# Designing a minibinder for a YCII-related domain-containing protein

The target is a YCII-related domain-containing protein from Pseudomonadota.

Target sequence: MGEGMLFAIRFTDHPSEYNVRKQYLNPHLDWLKQKRGVVLAAGSLREKHNDQPVGALWVVKADHEEEALSIFSDDPFWIHDLRASVEVLSWNLAFEDMLNG

Starting binder sequence: GPFDLAGMTPEEVVAVKEELRRALERNPIPENLARLKEFIPALSVVAALKQMAAPNEPEVRDYVRRAKKIQREAVAIAKKYERIIAELAAR

Computed backbone of the complex, before any changes:
């Protein structure tokens, strides 16, 4: 039985840090692969009419908010200061198997 | 957790990281590595909570920037001593 709670993590990125994103994208993707089972979904966000990402939205499994915040503690994007802000909110599925497609 | 970083200045947080680094340098054992690995998420939580509460305050932006630098350094130290400890265990 998987009993962990789900949290949405919303990041915004510093608009001028395109070099950080370019430099650390591959290490970041490798990091995300190591977090399978904990980071259940991760995707970049873009504004309409702009291909440059402005942030990210993740869904993570954690027992409480502090655990969710600790998950990205060694993410290359976090430690190299790409993220300008972070929000964490509990995330409740409308029904249990909704993500199974 | 084992670290109460929330009330510390960035300089005090650097001192904690340096104490953990020196402990590993003197005695590269799994227990000392584990303490450093606990420090990293503890600092992340403090920095993330401050950034969530007031992302545009200059004092918070400065703290978070400095905390992330300390985290980068701590992650590098942890990677170094993971290799050293693994090599010693294989001998």
């Amino acid at each position: 039985m998987g009993e962990g709670m789900l949290f949405a993590i919303r990041f915004t990125d510093h608009p001028s840090e395109y070099n950080v994103r370019k430099q650390y994208l591959n290490p970041h993707l490798d990091w995300l692969k190591q977090k399978r089972g904990v980071v259940l979904a991760a995707g970049s966000l873009r504004e309409k009419h702009n291909d440059q990402p402005v942030g990210a939205l993740w869904v993570v499994k954690a027992d409480h908010e502090e655990e969710a915040l600790s998950i990205f503690s060694d993410d290359p994007f976090w430690i190299h200061d790409l993220r300008a802000s972070v929000e964490v909110l509990s995330w409740n599925l409308a029904f249990e198997d909704m993500l199974n497609g | 957790g084992p670290f109460d970083l929330a009330g510390m200045t960035p300089e005090e947080v650097v001192a904690v990281k340096e104490e953990l680094r020196r402990a590993l340098e003197r005695n590269p054992i799994p227990e000392n590595l584990a303490r450093l690995k606990e420090f990293i998420p503890a600092l992340s939580v403090v920095a993330a909570l401050k950034q969530m509460a007031a992302p545009n305050e200059p004092e918070v932006r400065d703290y978070v920037r400095r905390a992330k630098k300390i985290q980068r350094e701590a992650v590098a130290i942890a990677k170094k001593y993971e290799r050293i400890i693994a090599e010693l265990a294989a001998r």

All the structures and binding effects described here come from computed predictions, not from measurements.

## Helix 2 of the binder

Round 1. Could A47Q, in the binder's helix 2, weaken the interaction with the target?

Prediction: Yes, it likely weakens it greatly. Binder Ala47 only grazes target Trp78, and with glutamine in its place no reliable bound arrangement emerges. A longer, polar side chain may be hard to fit beside that aromatic ring, though there are no dependable new contacts to show it. The starting design is retained.

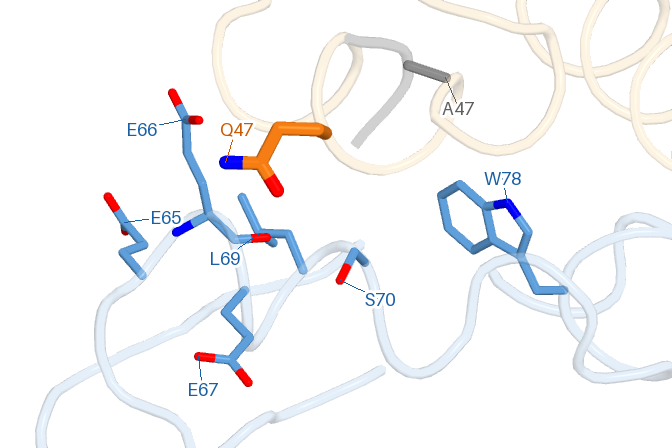
A47Q overlaid on the starting design's pose, with the old side chain in gray, the new one in orange and target residues, including Leu69, Ser70 and Trp78, in blue. Throughout, dashed lines are the polar contacts of just the one model drawn; the description keeps to bonds found in a majority of the models.

Round 2. Does A47V make the binder bind the target better?

Prediction: Yes, binding is expected to go up. Valine rests against target Trp78, which alanine hardly reaches. Elsewhere, binder Gln51 loses its contact with target Trp78, and binder Lys68 its contact with target Ile79. A compact nonpolar group against the ring seems to be worth more than those losses, and A47V is carried forward.

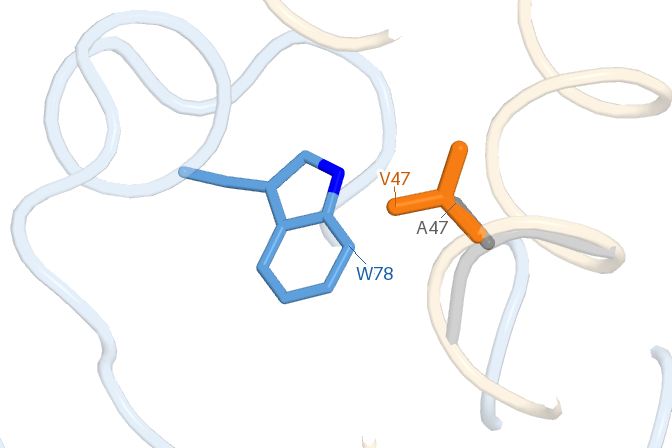
A47V beside target Trp78.

Round 3. How does L49R alter the way the binder recognises the target?

Prediction: Recognition is modelled to improve. Leucine and arginine both lie against target Leu69, while binder Met52 loses its contact with that residue, so the contacts alone do not explain the gain. One possibility is that a charged tip suits the nearby acidic Glu65 and Glu66 of the target better than a pure hydrocarbon does. L49R joins A47V in the best design so far.

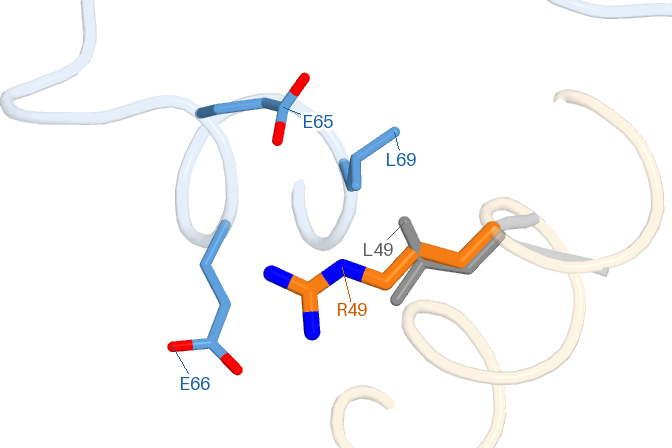
L49R with target Glu65, Glu66 and Leu69.

Round 4. What does S44V do to complex formation with the target?

Prediction: Complex formation is predicted to be strongly disfavoured. Binder Ser44 touches target Ser73 and hydrogen bonds to target Trp78. Valine touches both, and target Phe72 too, but has no hydroxyl to make that bond. Binder Gln71 also loses its hydrogen bond to the backbone of target Ser73.

A new salt bridge from binder Arg49 to target Glu65 and renewed contact between binder Met52 and target Leu69 do not compensate. The site appears to need a small, polar side chain, and serine stays.

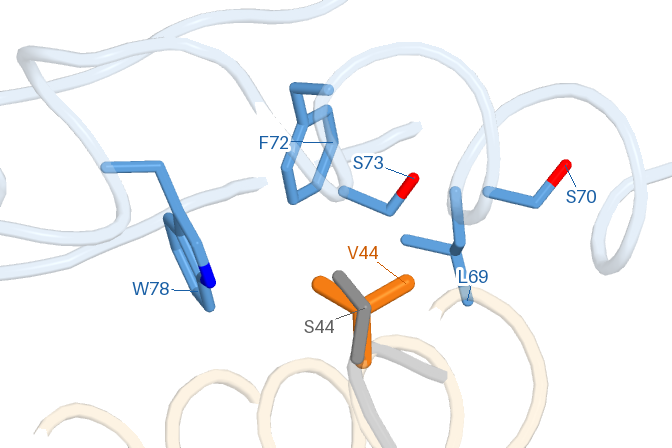
S44V with target residues including Phe72, Ser73 and Trp78.

## Where helix 2 meets the target's strand

Round 5. Could Q51G weaken the interaction with the target?

Prediction: Yes, a large loss of binding is expected. Binder Gln51 hydrogen bonds to the target backbone at Arg83 and Ala84, and lies along target Ala84 and Ser85. Glycine has no side chain and keeps no lasting contact. Binder Pro55 also leaves target Ser85, although binder Met52 regains target Leu69. The glutamine probably anchors the helix to the strand, and glycine may also loosen the helix itself. The swap is dropped.

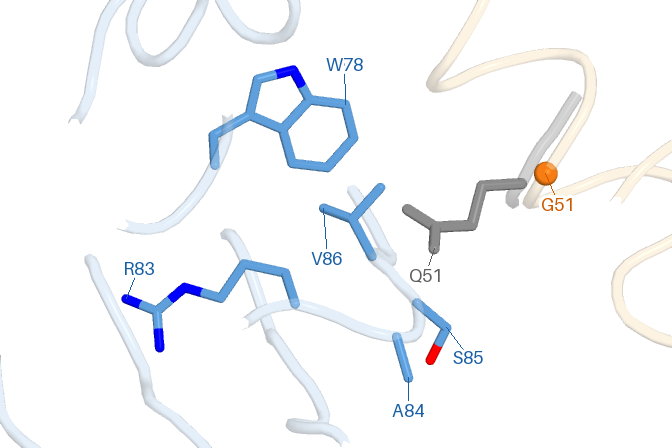
Q51G with target Trp78 and the stretch from Arg83 to Val86.

Round 6. Does Q51Y, at the same position, make the binder bind better?

Prediction: No, it is predicted to bind far worse. Tyrosine spreads over target Trp78, Ala84, Ser85 and Val86 and keeps the hydrogen bond to the Arg83 backbone, but loses the one to Ala84. Binder Pro55 parts from target Ser85, and binder Gln71 no longer bonds to the backbone of target Ser73. Broader contact apparently cannot replace the fit of glutamine's amide, so Gln51 stays.

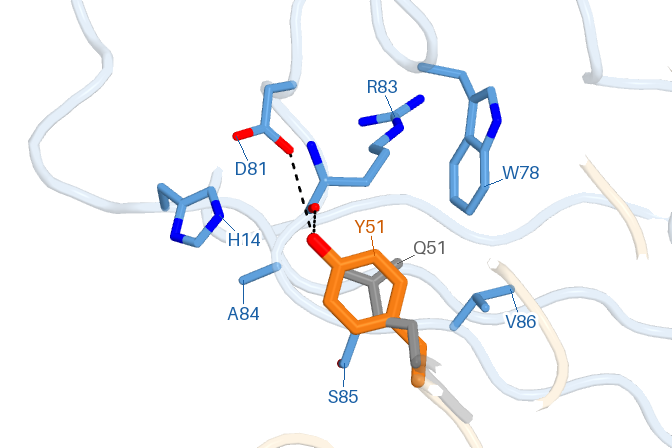
Q51Y with target residues including Trp78, Arg83, Ala84, Ser85 and Val86.

## Along helices 2 and 3

Round 7. How does A48I, in helix 2, change recognition of the target?

Prediction: Recognition is expected to worsen sharply. Binder Ala48 sits against target Phe72 and Trp78, whereas the isoleucine variant cannot be placed on the target with any certainty. The likely reason is that the space by these rings holds a methyl group and little more. Alanine is kept.

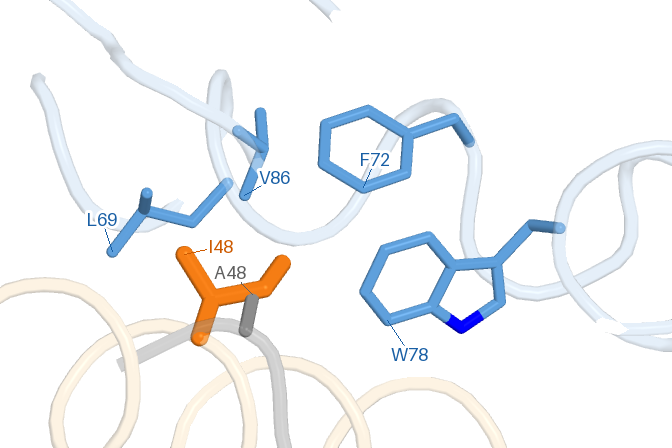
A48I with target Leu69, Phe72, Trp78 and Val86.

Round 8. What is the outcome of K68F, in helix 3, for complex formation?

Prediction: Complex formation is predicted to be about the same. Binder Lys68 touches target Trp78 and Asp81, forms a salt bridge with Asp81 and hydrogen bonds to the backbone of target Arg83. Phenylalanine gives up the polar links and lies against target Trp78, Ile79 and Asp81.

Nearby, binder Gln51 gains contact with target Trp78, binder Gln71 trades its hydrogen bond to that tryptophan for contact with target Ile79, and binder Pro55 leaves target Ser85. The added packing may roughly balance what is lost. With no clear gain, lysine stays.

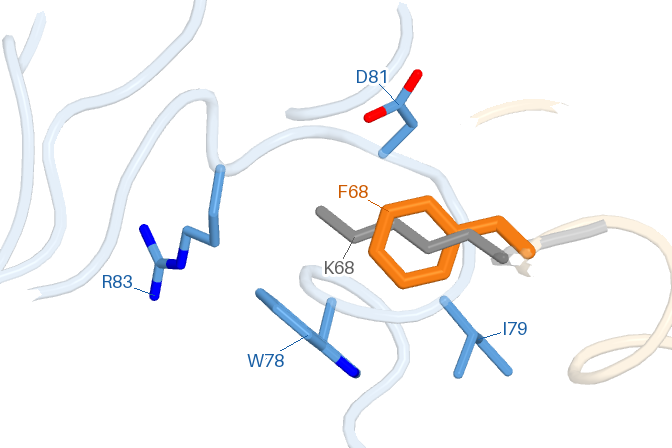
K68F with target Trp78, Ile79, Asp81 and Arg83.

Round 9. Could R49W, in helix 2, weaken the interaction?

Prediction: Yes, modelled binding is weaker. Tryptophan touches target Leu69 just as arginine does, so the contacts offer no explanation. A bulky, mostly nonpolar ring may be a poorer neighbour for the target's glutamates, which would agree with arginine's advantage over leucine. Arginine is retained.

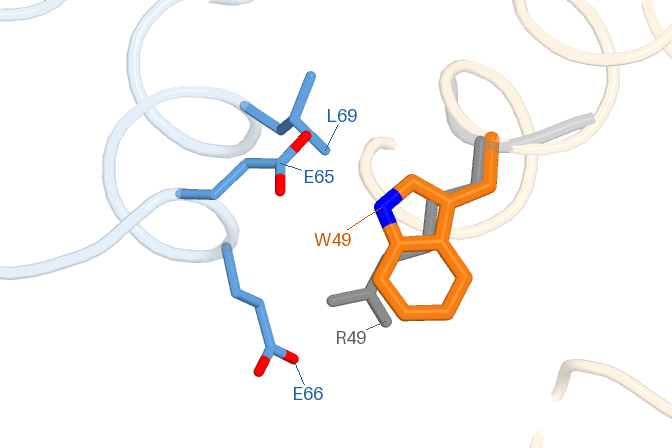
R49W with target Glu65, Glu66 and Leu69.

Round 10. Does R72F, in helix 3, improve binding to the target?

Prediction: No, computed binding is far worse. Both side chains lie against target Ile79 and His80, but only arginine can donate a hydrogen bond to the Ile79 backbone. On helix 2, binder Ile40 loses contact with target Ser73, and binder Ser44 loses its hydrogen bond to target Trp78. This suggests that the arginine helps seat both helices, and it stays.

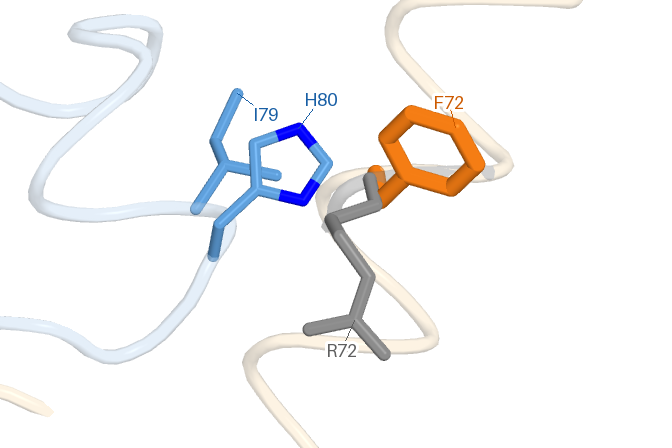
R72F with target Ile79 and His80.

Round 11. How does Q71L, next along the helix, alter recognition of the target?

Prediction: Recognition is predicted to improve. Binder Gln71 hydrogen bonds to target Trp78 and to the backbone of target Ser73. Leucine gives up these bonds and settles against target Ile79, while binder Ser44 gains a hydrogen bond to target Ser73.

A polar group must shed water to bond at an interface, so its net contribution can be small, and nonpolar contact with isoleucine may be worth more here. The best design so far now carries A47V, L49R and Q71L.

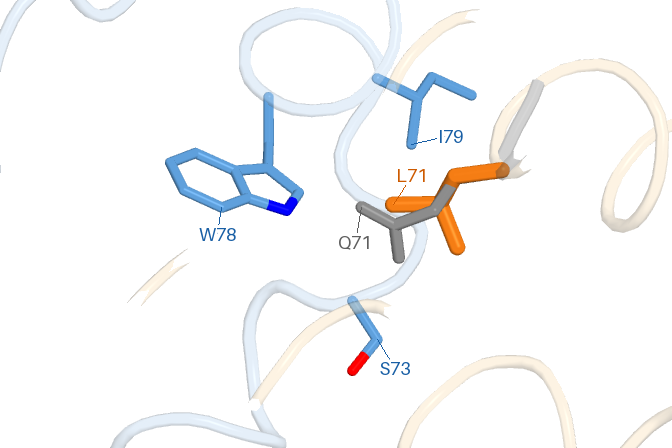
Q71L with target Ser73, Trp78 and Ile79.

Round 12. What effect does S44F, in helix 2, have on complex formation?

Prediction: Complex formation is expected to be heavily disfavoured. Binder Ser44 now hydrogen bonds to target Ser73 and Trp78, and replacing it with phenylalanine leaves no convincing bound structure. The ring cannot make those bonds and is probably too large for the site. As with valine, the result points to a need for a small polar group, so serine remains.

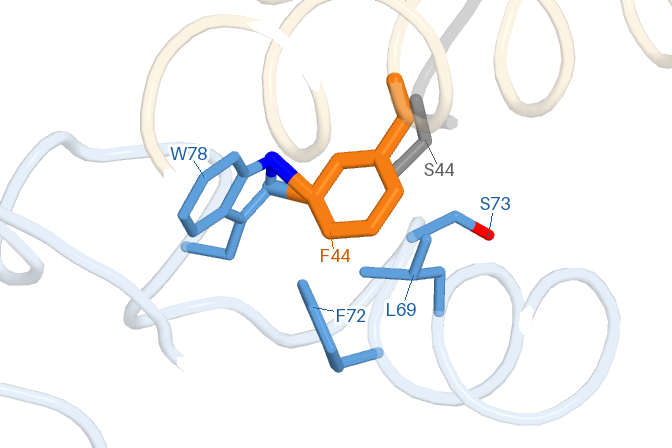
S44F with target Leu69, Phe72, Ser73 and Trp78.

Round 13. With Leu71 now in the binder, could Q51Y weaken the interaction?

Prediction: Yes, it is again expected to weaken it, though less severely than in round 6. Tyrosine touches target Trp78 and Ala84 and bonds to the backbone of target Arg83, but lacks glutamine's bond to Ala84 and its contact with target Ser85. Binder Pro55 also leaves Ser85, and binder Ser44 loses its hydrogen bond to target Ser73. The amide seems the better match for the strand in both settings, and it is kept.

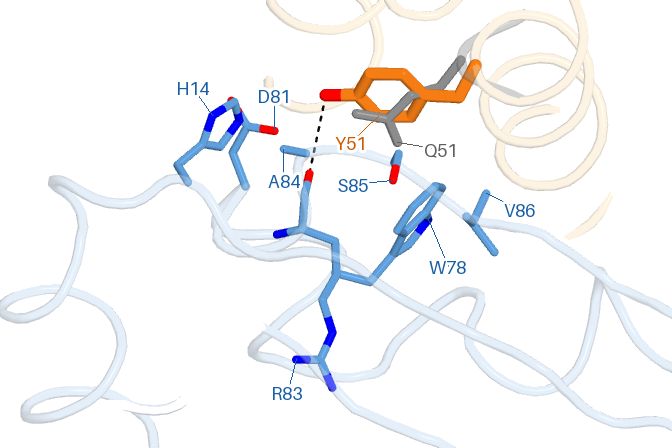
Q51Y with target residues including Trp78, Arg83, Ala84 and Ser85.

Round 14. Does L71K, in helix 3, make the binder hold the target more tightly?

Prediction: No, predicted binding falls steeply. Binder Leu71 rests on target Ile79, while the lysine variant finds no dependable position on the target. Since glutamine and leucine are both accommodated, the trouble may be a full charge in a partly buried site. Leucine stays.

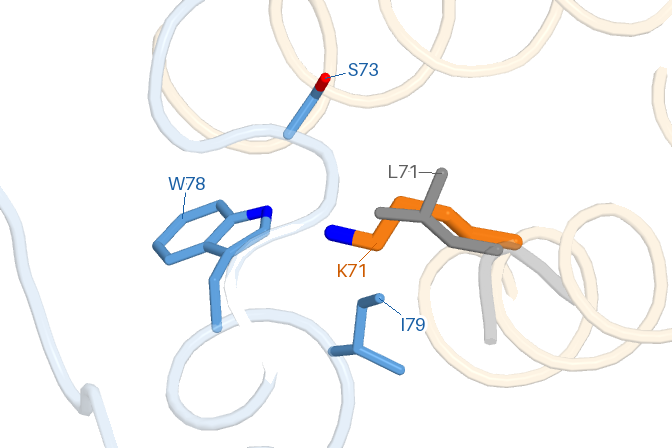
L71K with target Ser73, Trp78 and Ile79.

## Beside the target's acidic residues

Round 15. How does R49Y affect the way the binder recognises the target?

Prediction: Modelled recognition is essentially unchanged. In the best design so far, binder Arg49 forms a salt bridge with target Glu66. Tyrosine instead hydrogen bonds to target Glu65 and leans on target Leu69, and binder Met52 picks up target Val88. The hydroxyl may let tyrosine engage the acidic patch in a way that leucine and tryptophan do not. Arginine is retained.

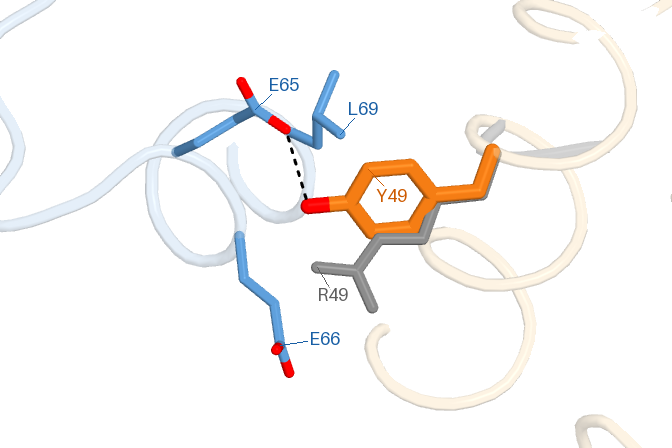
R49Y with target Glu65, Glu66 and Leu69.

Round 16. What does R49K do to complex formation?

Prediction: It is predicted to leave complex formation about as favourable as before. Lysine preserves the salt bridge with target Glu66 and also lies against that residue and target Leu69. One flexible, positive side chain seems to stand in for the other, and the swap is not carried forward.

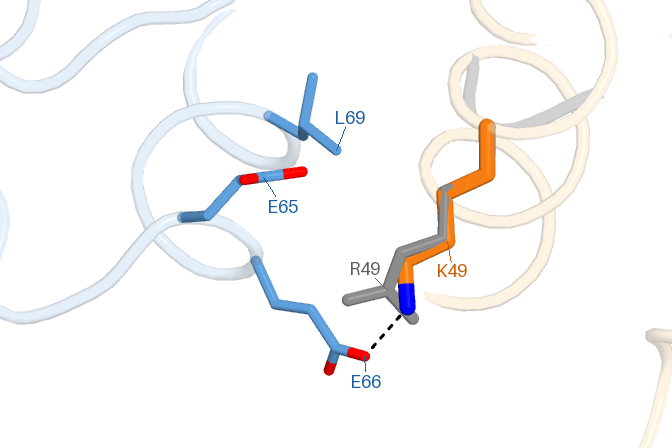
R49K with target Glu65, Glu66 and Leu69.

Round 17. Could V75Y, in helix 3, weaken the interaction with the target?

Prediction: Yes, weaker binding is expected. Valine and tyrosine both touch Asp74 and Ile79 of the target, so the contacts do not account for the difference. The larger ring may fit less comfortably while reaching no new partner. Valine is kept.

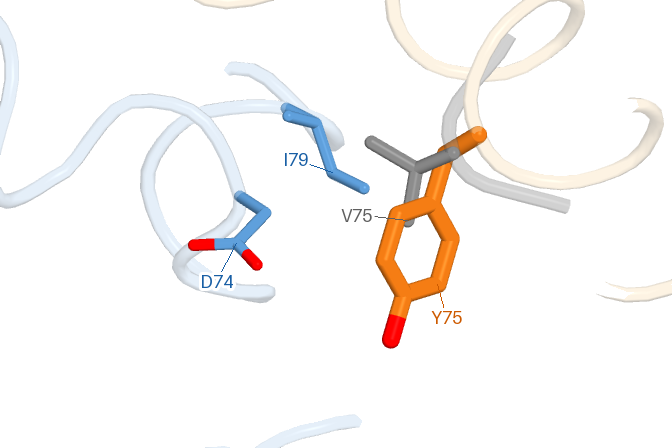
V75Y with target Asp74 and Ile79.

## The whole interface

The best design overall carries A47V, L49R and Q71L. It has a well-defined modelled interface and is predicted to bind far better than the starting design.

Final binder sequence: GPFDLAGMTPEEVVAVKEELRRALERNPIPENLARLKEFIPALSVVVARKQMAAPNEPEVRDYVRRAKKILREAVAIAKKYERIIAELAAR

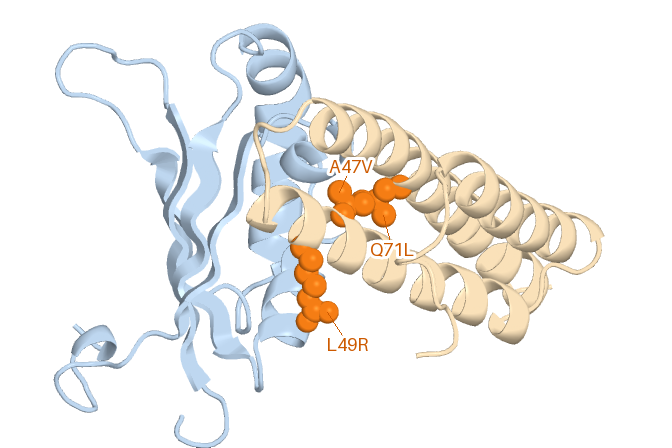
The whole final complex, with the target in pale blue, the binder in pale orange and the side chains changed by A47V, L49R and Q71L as orange spheres.

On helix 2, the predictions favour compact side chains around target Trp78: a serine at binder position 44 to hydrogen bond with it and with target Ser73, a valine at 47 to rest on the ring, and an alanine at 48 beside target Phe72. They favour glutamine at 51, bonding to the target backbone at Arg83 and Ala84. Position 49 is more permissive, with arginine, lysine and tyrosine each offering a charged or polar tip to target Glu65 or Glu66. Binder Val45, Met52 and Pro55 also touch the target, but no swap tests them.

On helix 3, the predictions favour leucine at 71 and valine at 75 against target Ile79, and arginine at 72 to bond with that residue's backbone. Position 68 does about equally well with lysine's polar links or phenylalanine's packing.

The predictions argue against larger nonpolar residues at binder positions 44 and 48, glutamine at 47, leucine or tryptophan at 49, glycine or tyrosine at 51, lysine at 71, phenylalanine at 72 and tyrosine at 75. Overall, they favour a close fit around target Trp78 and Ile79, with the hydrogen bonds of binder Ser44, Gln51 and Arg72 intact, over bigger side chains that merely touch more of the target.